# Substitutions at the interface between a nanobody and a histidine phosphatase

The target is a histidine phosphatase from Schaalia, possibly a single domain of it: MAARIGSADIAVHSAARRTTQTFERVRARLAVGQHWADKGLYYADTEDVIALARAFDPGAASALIVGHEPTMSATGHYLAREGDRNLIGWGIPTATAIVLAFDGPWEGLGEEGCRVRDILLNDPAL

The starting nanobody, numbered sequentially along its chain, is: DVQLQASGGGSVQAGGSLRLSCVASQNNIKNDVVGWYRQVPGSQRERVALIVFDNINYAGSVEGRFTISRDNAKNSIYLQMNNLKPEDSAVYYCRADRRGIYWGQGTQVTVSS

A model of the two together, with the target as the first chain:
């Protein structure tokens, strides 16, 4: 994971036990700046996750969000450019990370604005 | 769509207090990411305070002096500003986002020494 992503300036995870444990495993391998748990991620839909991301500090170059299915997969699919969307299928197994890249500020994050950079299946940290 | 109406600005001497209000219409904002930003002429709009789900974030320059709150029954968000300083003078804008970012029209805050 860290060799492909580098670092996360911001990380947010839901307050659920599983997502907290996943975040701690990820943090052991990835440099993380500011991070927090957020109970709202448990009930978030795609629109909520994207609004969270649009609110990230403009100075942050990267971020990690650890949440729940199907919302995380749906969010990844919504943000991915049409040509990349087939890489993100419904029913993605747990322990999967979707890595997206986009140009522009966090406030500009929206539909089809990202390229799928990587999909990490069965990662031990997840 | 959401329409946001900001109010409560005015002139106050340093050390004083003001309370800004922002009322939403057309749609409720109870599930939105909401907050307050400010801008002085010639500068970029800067974040002052934000409510994101269960978390409240403040700019370092206002932490301990400003308090953001929301009242979902009134479809409103507020900014209580205490111990105001001349550098707090700006136009203050409320913001709401869930299906897109919406801004209020702004309310002027002027703090004199």
């Amino acid at each position: 994971m860290a060799a492909r992503i580098g670092s996360a300036d911001i990380a947010v995870h839901s307050a659920a036990r599983r997502t907290t444990q996943t975040f701690e495993r990820v943090r052991a391998r990835l440099a993380v700046g500011q991070h927090w748990a957020d109970k709202g991620l448990y009930y978030a839909d795609t629109e909520d996750v994207i609004a969270l991301a649009r609110a990230f500090d403009p100075g942050a170059a990267s971020a990690l969000i650890v949440g729940h299915e199907p919302t995380m997969s749906a969010t990844g699919h919504y943000l991915a450019r049409e040509g990349d969307r087939n890489l993100i299928g419904w029913g993605i197994p747990t322990a999967t990370a979707i890595v997206l890249a986009f140009d522009g500020p966090w406030e500009g994050l929206g539909e089809e604005g990202c390229r799928v950079r990587d999909i990490l299946l069965n990662d031990p940290a997840l | 769509d959401v329409q946001l109406q900001a109010s409560g600005g005015g002139s106050v001497q340093a050390g004083g207090s003001l309370r800004l209000s922002c009322v939403a219409s057309q749609n409720n904002i109870k599930n939105d990411v909401v907050g307050w930003y400010r801008q002085v002429p010639g500068s970029q709009r800067e974040r002052v305070a934000l409510i994101v789900f269960d978390n409240i974030n403040y700019a370092g320059s206002v932490e301990g002096r400003f308090t953001i709150s929301r009242d979902n029954a009134k479809n409103s968000i507020y900014l209580q500003m205490n111990n105001l300083k001349p550098e707090d003078s700006a136009v203050y804008y409320c913001r709401a986002d869930r299906r897109g970012i919406y801004w209020g029209q702004g309310t002027q805050v002027t703090v004199s020494s």

All structures and outcomes here are computed predictions, with no laboratory measurement behind them.

## CDR3 and CDR2

The first mutant changes aspartate 97 to threonine, arginine 98 to leucine and glycine 100 to methionine, all in CDR3. Asp97 forms a salt bridge with target Arg54, which Gly100 grazes, while Arg98 pairs with target Asp45, Glu47 and Asp48. With these substitutions, predicted binding ends up far worse than at the start. No reliable pose emerges, plausibly because two complementary charges disappear together.

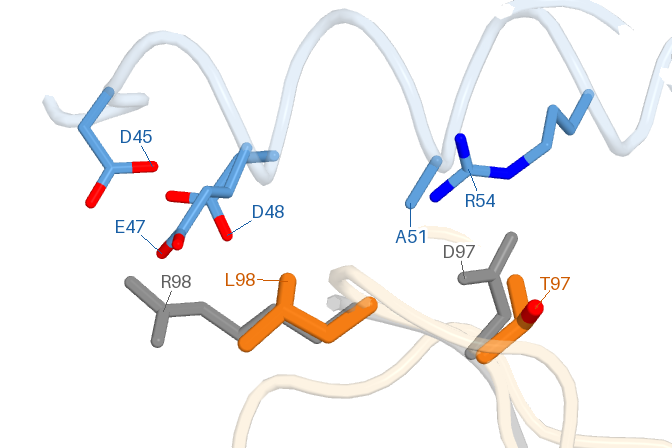
Arginine 98 to leucine and aspartate 97 to threonine are overlaid on the earlier pose, old side chains gray and new ones orange, with target Asp45, Glu47, Asp48 and Arg54 in blue. Dashes in these pictures mark polar contacts in a single prediction; the text counts only contacts that most of the models share.

Isoleucine 101 to asparagine alters a CDR3 residue lying against target Arg54 and Glu107. The modelled interface is likely far worse than that of the starting design. The binder cannot be placed with confidence, which suggests that position 101 needs a nonpolar group against the aliphatic stems of those charged residues.

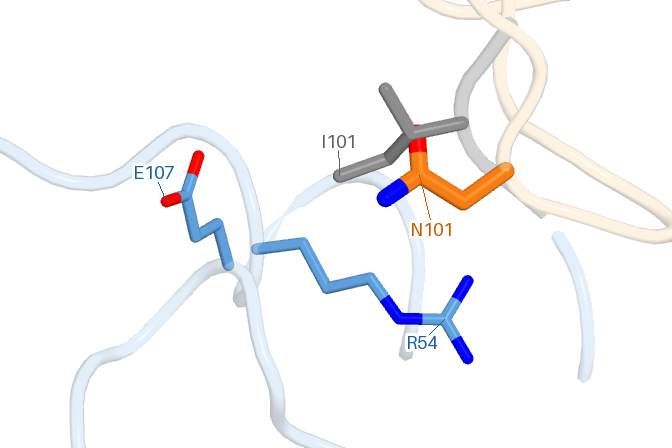
Isoleucine 101 to asparagine is shown beside target Arg54 and Glu107.

The next mutant combines phenylalanine 53 to alanine, aspartate 97 to asparagine and glycine 100 to alanine. Phe53, in CDR2, covers target Asp38, Gly40, Leu41, Asp48 and Leu52, and the other two adjoin target Arg54. Compared with the start, this binder shows a large loss of predicted affinity. Its pose is uncertain, and either the missing ring or the neutralized charge could be responsible.

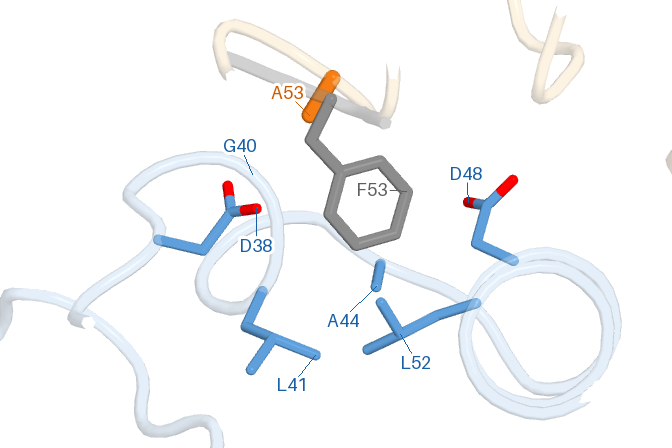
Phenylalanine 53 to alanine is overlaid on the earlier pose among target Asp38, Gly40, Leu41, Asp48 and Leu52.

Asparagine 55 to aspartate accompanies isoleucine 101 to threonine. Asn55, in CDR2, rests on target Trp36 and hydrogen-bonds to Asp38, while Ile101 meets target Arg54 and Glu107. This mutant is expected to bind far worse than the start. It has no dependable pose; repulsion from target Asp38 and greater polarity at binder position 101 are both possible causes.

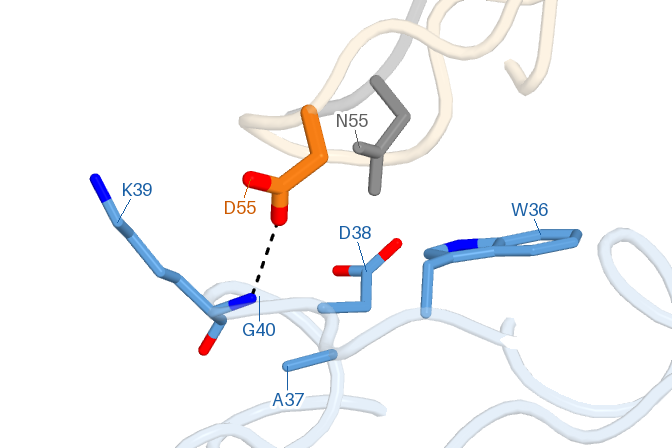
Asparagine 55 to aspartate appears beside the target segment from Trp36 to Gly40.

At the same two sites, another mutant changes asparagine 55 to glutamine and isoleucine 101 to valine. Its computed interface is likely worse than that of the start, which remains the best design so far. Gln55 stays on target Trp36 but lacks the hydrogen bond to Asp38, and Val101 only brushes target Arg54. Either loss could contribute.

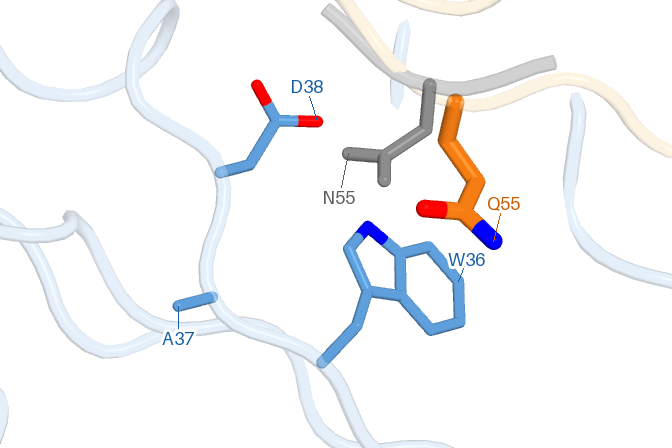
Asparagine 55 to glutamine is shown with target Trp36, Ala37 and Asp38.

## Around target Trp36 and the neighboring helix

Valine 52 to leucine lengthens a CDR2 side chain that touches the target's own Leu52. Relative to the start, the mutant gains predicted affinity and becomes the best design so far. The leucine keeps the old contact and also reaches target Trp36, so its extra carbon probably buries more nonpolar surface.

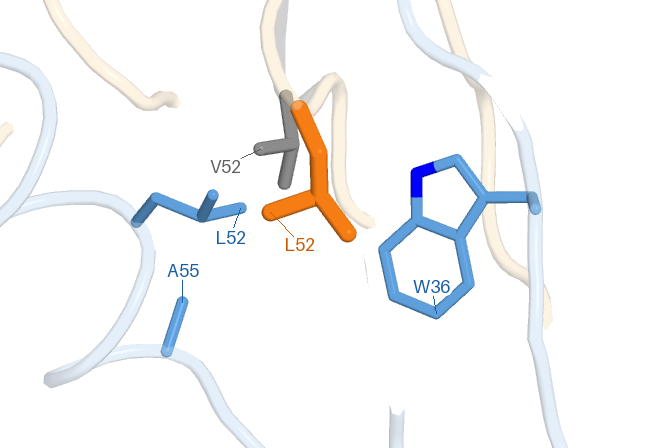
Valine 52 to leucine is shown with target Trp36, Leu52 and Ala55.

On this new background, aspartate 97 to tyrosine replaces the residue that sits against target Ala51 and pairs with Arg54. Modelled binding ends up far worse, and no trustworthy pose is found. This single substitution shows that position 97 matters in itself, although lost charge cannot be separated from added bulk.

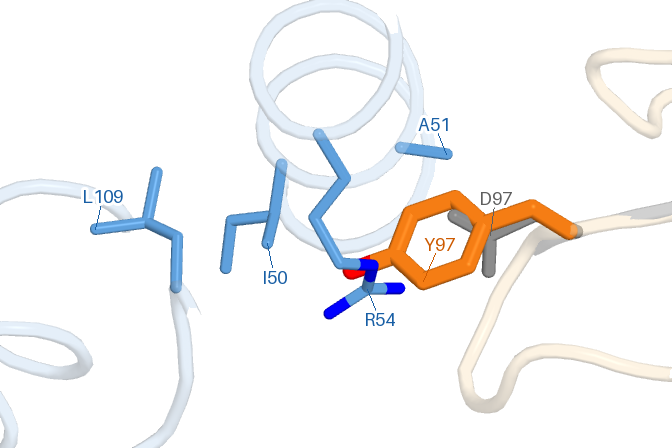
Aspartate 97 to tyrosine is overlaid on the earlier pose near target Ile50, Ala51, Arg54 and Leu109.

Valine 33 to isoleucine, in CDR1, comes with arginine 98 to lysine. Val33 touches target Ala51, while Arg98 pairs with target Asp45, Glu47 and Asp48 and makes a backbone hydrogen bond to Arg54. The predicted interface is likely better than that of the best design so far, and both substitutions are carried forward. Ile33 adds contact with target Leu52. Lys98 retains the backbone bond and the bridges to target Asp45 and Asp48, and now lies against Glu47 and Asp48. Fuller packing with the charge preserved may explain the gain, but neither substitution can be credited alone.

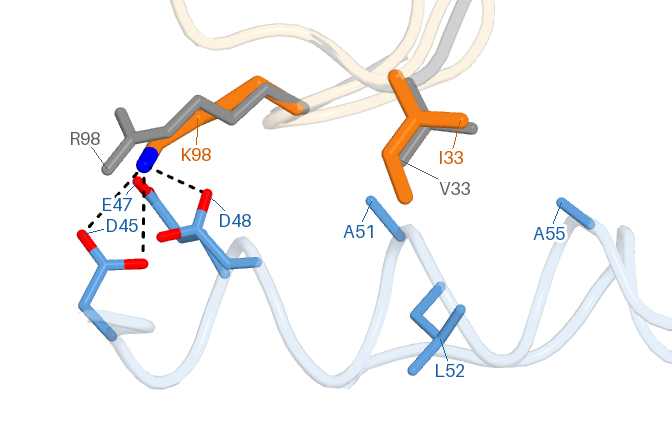
Arginine 98 to lysine and valine 33 to isoleucine appear with target Asp45, Glu47, Asp48, Ala51 and Leu52.

A CDR2 mutant changes phenylalanine 53 to leucine, asparagine 55 to threonine and asparagine 57 to glutamine. Phe53 covers the patch around target Leu41, Asn55 engages target Trp36, Ala37 and Asp38, and Asn57 scarcely reaches target Gln34. Compared with the best design so far, the binder shows higher computed affinity, and all three substitutions are kept. Leu53 contacts target Gly40, Leu41 and Asp48, and its backbone hydrogen-bonds to Asp38. Thr55 also bonds to target Asp38, and both it and Gln57 lie on Trp36. Elsewhere, framework Arg47 gains a hydrogen bond to the target's Ala55 backbone and contact with Asp57, while binder Asp54 escapes the like charge of target Asp38 but loses its bond to the Gly40 backbone. The benefit may come from the whole loop settling differently.

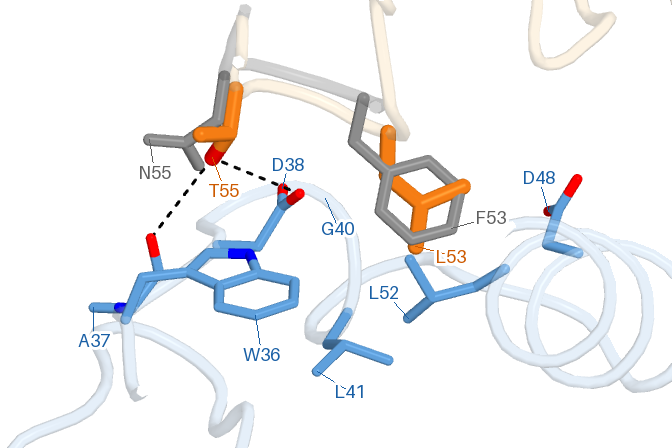
Phenylalanine 53 to leucine and asparagine 55 to threonine appear with target Trp36, Asp38, Gly40, Leu41 and Asp48.

Leucine 52 to isoleucine is paired with lysine 98 to proline. The leucine spans target Trp36 and Leu52, and the lysine bridges to target Asp45 and Asp48. The mutant is predicted to bind worse and is set aside. Ile52 keeps only target Trp36, Pro98 forms no salt bridges, and binder Leu53 loses its backbone bond to target Asp38, which binder Asp54 again approaches. Lost charge pairing and a shifted CDR2 may both contribute.

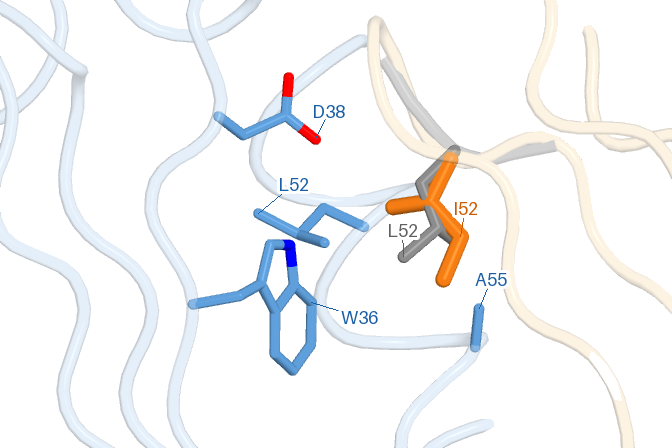
Leucine 52 to isoleucine is shown with target Trp36, Asp38, Leu52 and Ala55.

Isoleucine 33 to tyrosine alters the CDR1 contact with target Ala51 and Leu52. The modelled interface is likely far worse than that of the best design so far. Tyr33 keeps both contacts and adds packing and a hydrogen bond at target Asp48, although binder Leu53 loses its backbone bond to target Asp38. These contacts do not readily explain so large a decline; the ring may be too bulky for the site.

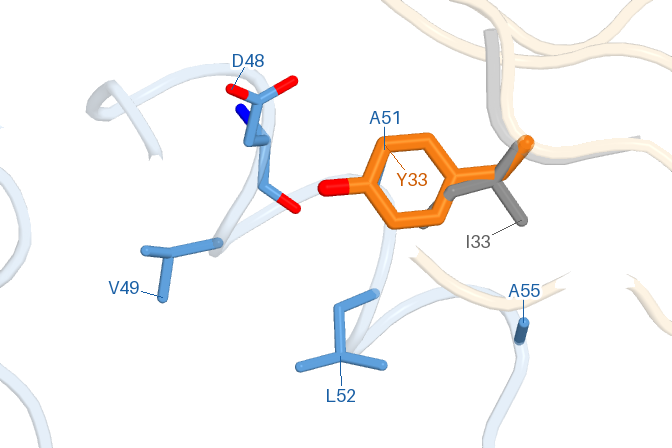
Isoleucine 33 to tyrosine is shown with target Asp48, Ala51 and Leu52.

## The charged surface facing CDR3

Isoleucine 101 to valine, now on its own, shortens the side chain against target Arg54 and Glu107. In comparison with the best design so far, predicted affinity is about unchanged, and Ile101 stays. Valine still contacts target Glu107, so a smaller nonpolar residue seems adequate. This casts suspicion on Gln55 in the earlier double mutant, though the background differs.

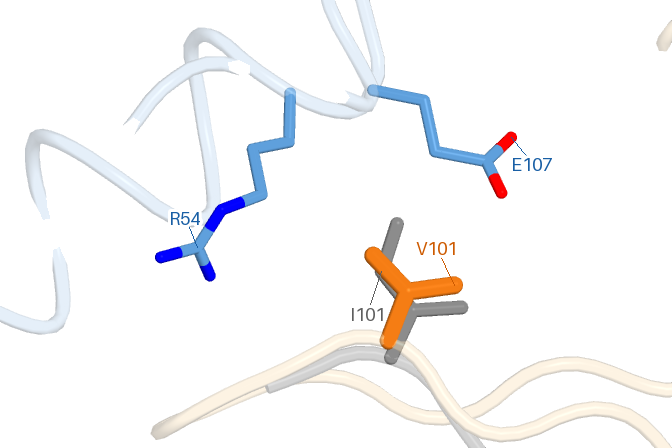
Isoleucine 101 to valine is shown beside target Arg54 and Glu107.

Leucine 50 to asparagine, in CDR2, joins aspartate 97 to glutamate and glycine 100 to aspartate. Leu50 skims target Ala55, while Asp97 pairs with target Arg54 and Gly100 grazes it. Expected binding ends up far worse, with no credible pose. Since glutamate preserves the charge, an acid at position 97 does not guarantee a fit; its length or either accompanying substitution could be at fault.

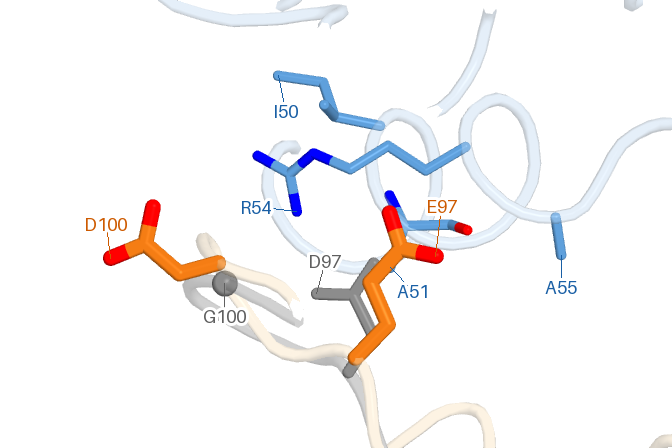
Aspartate 97 to glutamate and glycine 100 to aspartate are overlaid on the earlier pose near target Ala51, Arg54 and Ala55.

Another mutant carries leucine 50 to isoleucine, lysine 98 to glutamine and arginine 99 to glycine. Leu50 lies near target Ala55, Lys98 pairs with target Asp45 and Asp48, and Arg99 with target Glu47. The computed interface is likely worse than that of the best design so far. Ile50 remains marginal, Gln98 merely brushes target Glu47, and Gly99 offers that residue a backbone hydrogen bond. Binder Leu53 gains contact with target Leu52, while framework Arg47 leaves target Asp57. The missing salt bridges are the most plausible cause.

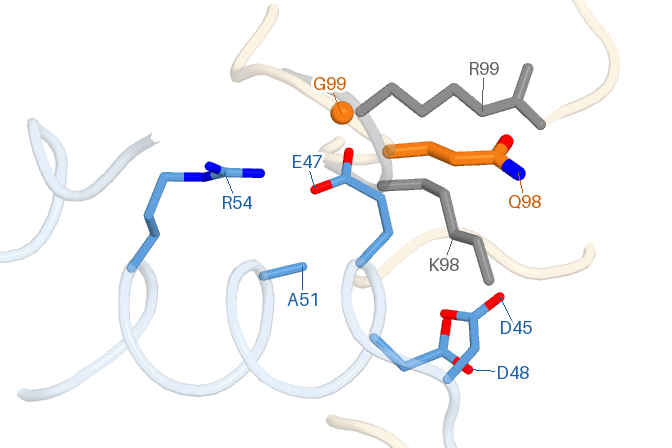
Lysine 98 to glutamine and arginine 99 to glycine appear with target Asp45, Glu47 and Asp48.

## Contacts with target Leu52 and Arg54

Leucine 52 to lysine, leucine 53 to histidine and arginine 95 to tyrosine are introduced together. The leucines cover target residues including Trp36, Leu41 and Leu52, and Arg95, in CDR3, hydrogen-bonds to the target's Arg54 backbone. Against the best design so far, the binder shows a large loss of modelled affinity. Its placement is unresolved, perhaps because polar groups now face a largely nonpolar patch, though Tyr95 may also contribute.

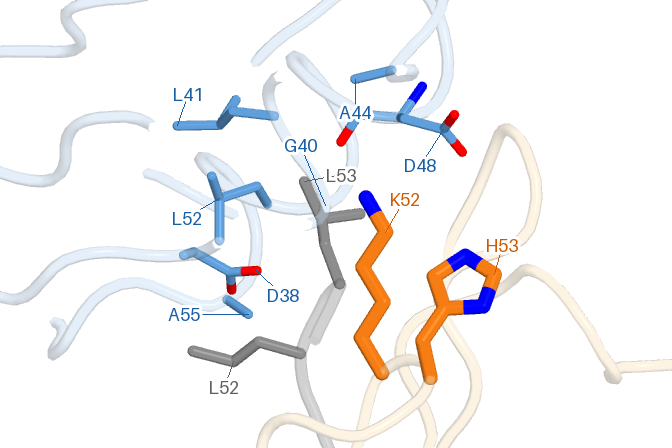
Leucine 53 to histidine and leucine 52 to lysine are overlaid on the earlier pose near target Asp38, Leu41, Asp48 and Leu52.

Leucine 52 to lysine alone changes the contact with target Trp36 and Leu52. Predicted binding ends up worse than for the best design so far, though less severely than in the triple mutant. Lys52 retains target Leu52, but both it and binder Gln57 lose Trp36, and binder Arg95 loses its hydrogen bond. A flexible, charged chain seems a poor replacement for leucine here.

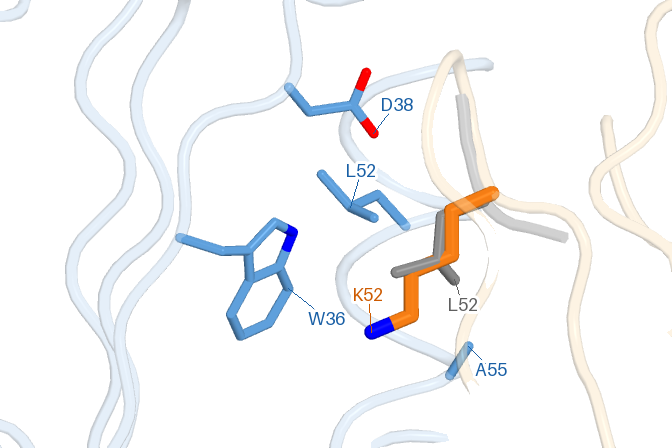
Leucine 52 to lysine is shown with target Trp36, Asp38, Leu52 and Ala55.

Leucine 52 to asparagine with aspartate 97 to tyrosine alters both the packing against target Trp36 and Leu52 and the pairing with target Arg54. The predicted interface is likely far worse than that of the best design so far. No reliable pose results, as with Tyr97 alone, so the effect of Asn52 cannot be judged.

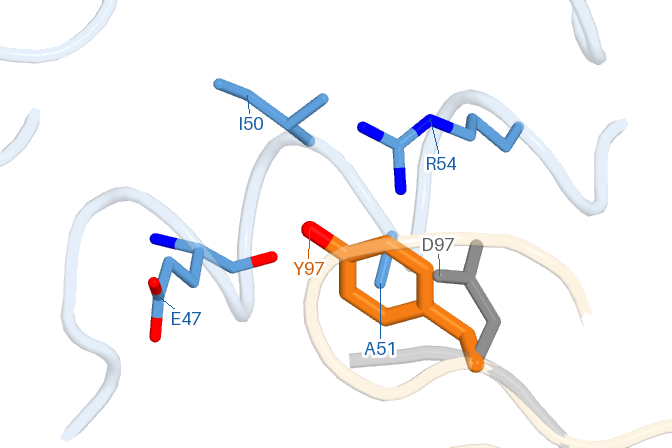
Aspartate 97 to tyrosine is overlaid on the earlier pose near target Glu47, Ile50, Ala51 and Arg54.

## The interface as a whole

The best design overall carries Ile33, Leu52, Leu53, Thr55, Gln57 and Lys98. It has a confidently modelled interface and is predicted to bind far better than the start.

Its sequence is: DVQLQASGGGSVQAGGSLRLSCVASQNNIKNDIVGWYRQVPGSQRERVALILLDTIQYAGSVEGRFTISRDNAKNSIYLQMNNLKPEDSAVYYCRADKRGIYWGQGTQVTVSS

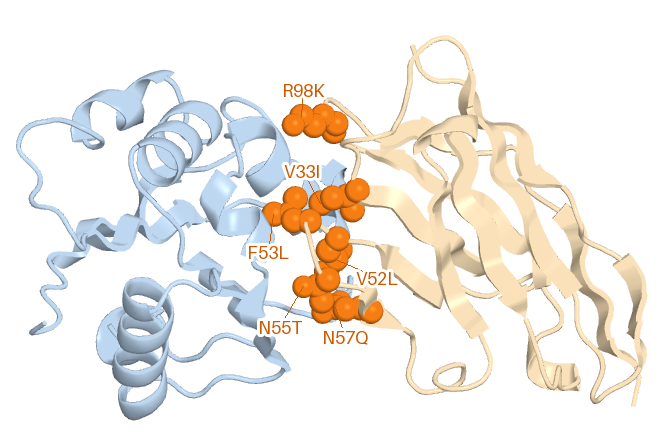
The whole complex shows the target in pale blue and the binder in pale orange, with side chains that differ from the start as orange spheres.

The predictions favor a CDR3 that complements the target's charges: aspartate at 97 for target Arg54, a basic residue at 98 for target Asp45 and Asp48, and arginine at 99 for target Glu47. Position 101 suits a nonpolar side chain, either isoleucine or valine.

In CDR1 and CDR2, they favor medium-sized aliphatic residues: isoleucine at 33 against target Ala51 and Leu52, leucine at 52 spanning target Trp36 and Leu52, and leucine at 53 over target Leu41. Binder Thr55 and Gln57 further cover target Trp36, with the threonine hydrogen-bonding to Asp38. Of the retained substitutions, only leucine at 52 is shown to help on its own.

The predictions disfavor tyrosine at 33 or 97, lysine at 52 and asparagine at 101. Combined mutants also argue, less directly, against alanine at 53, an acid at 55 beside target Asp38, and removing the positive charges at 98 and 99.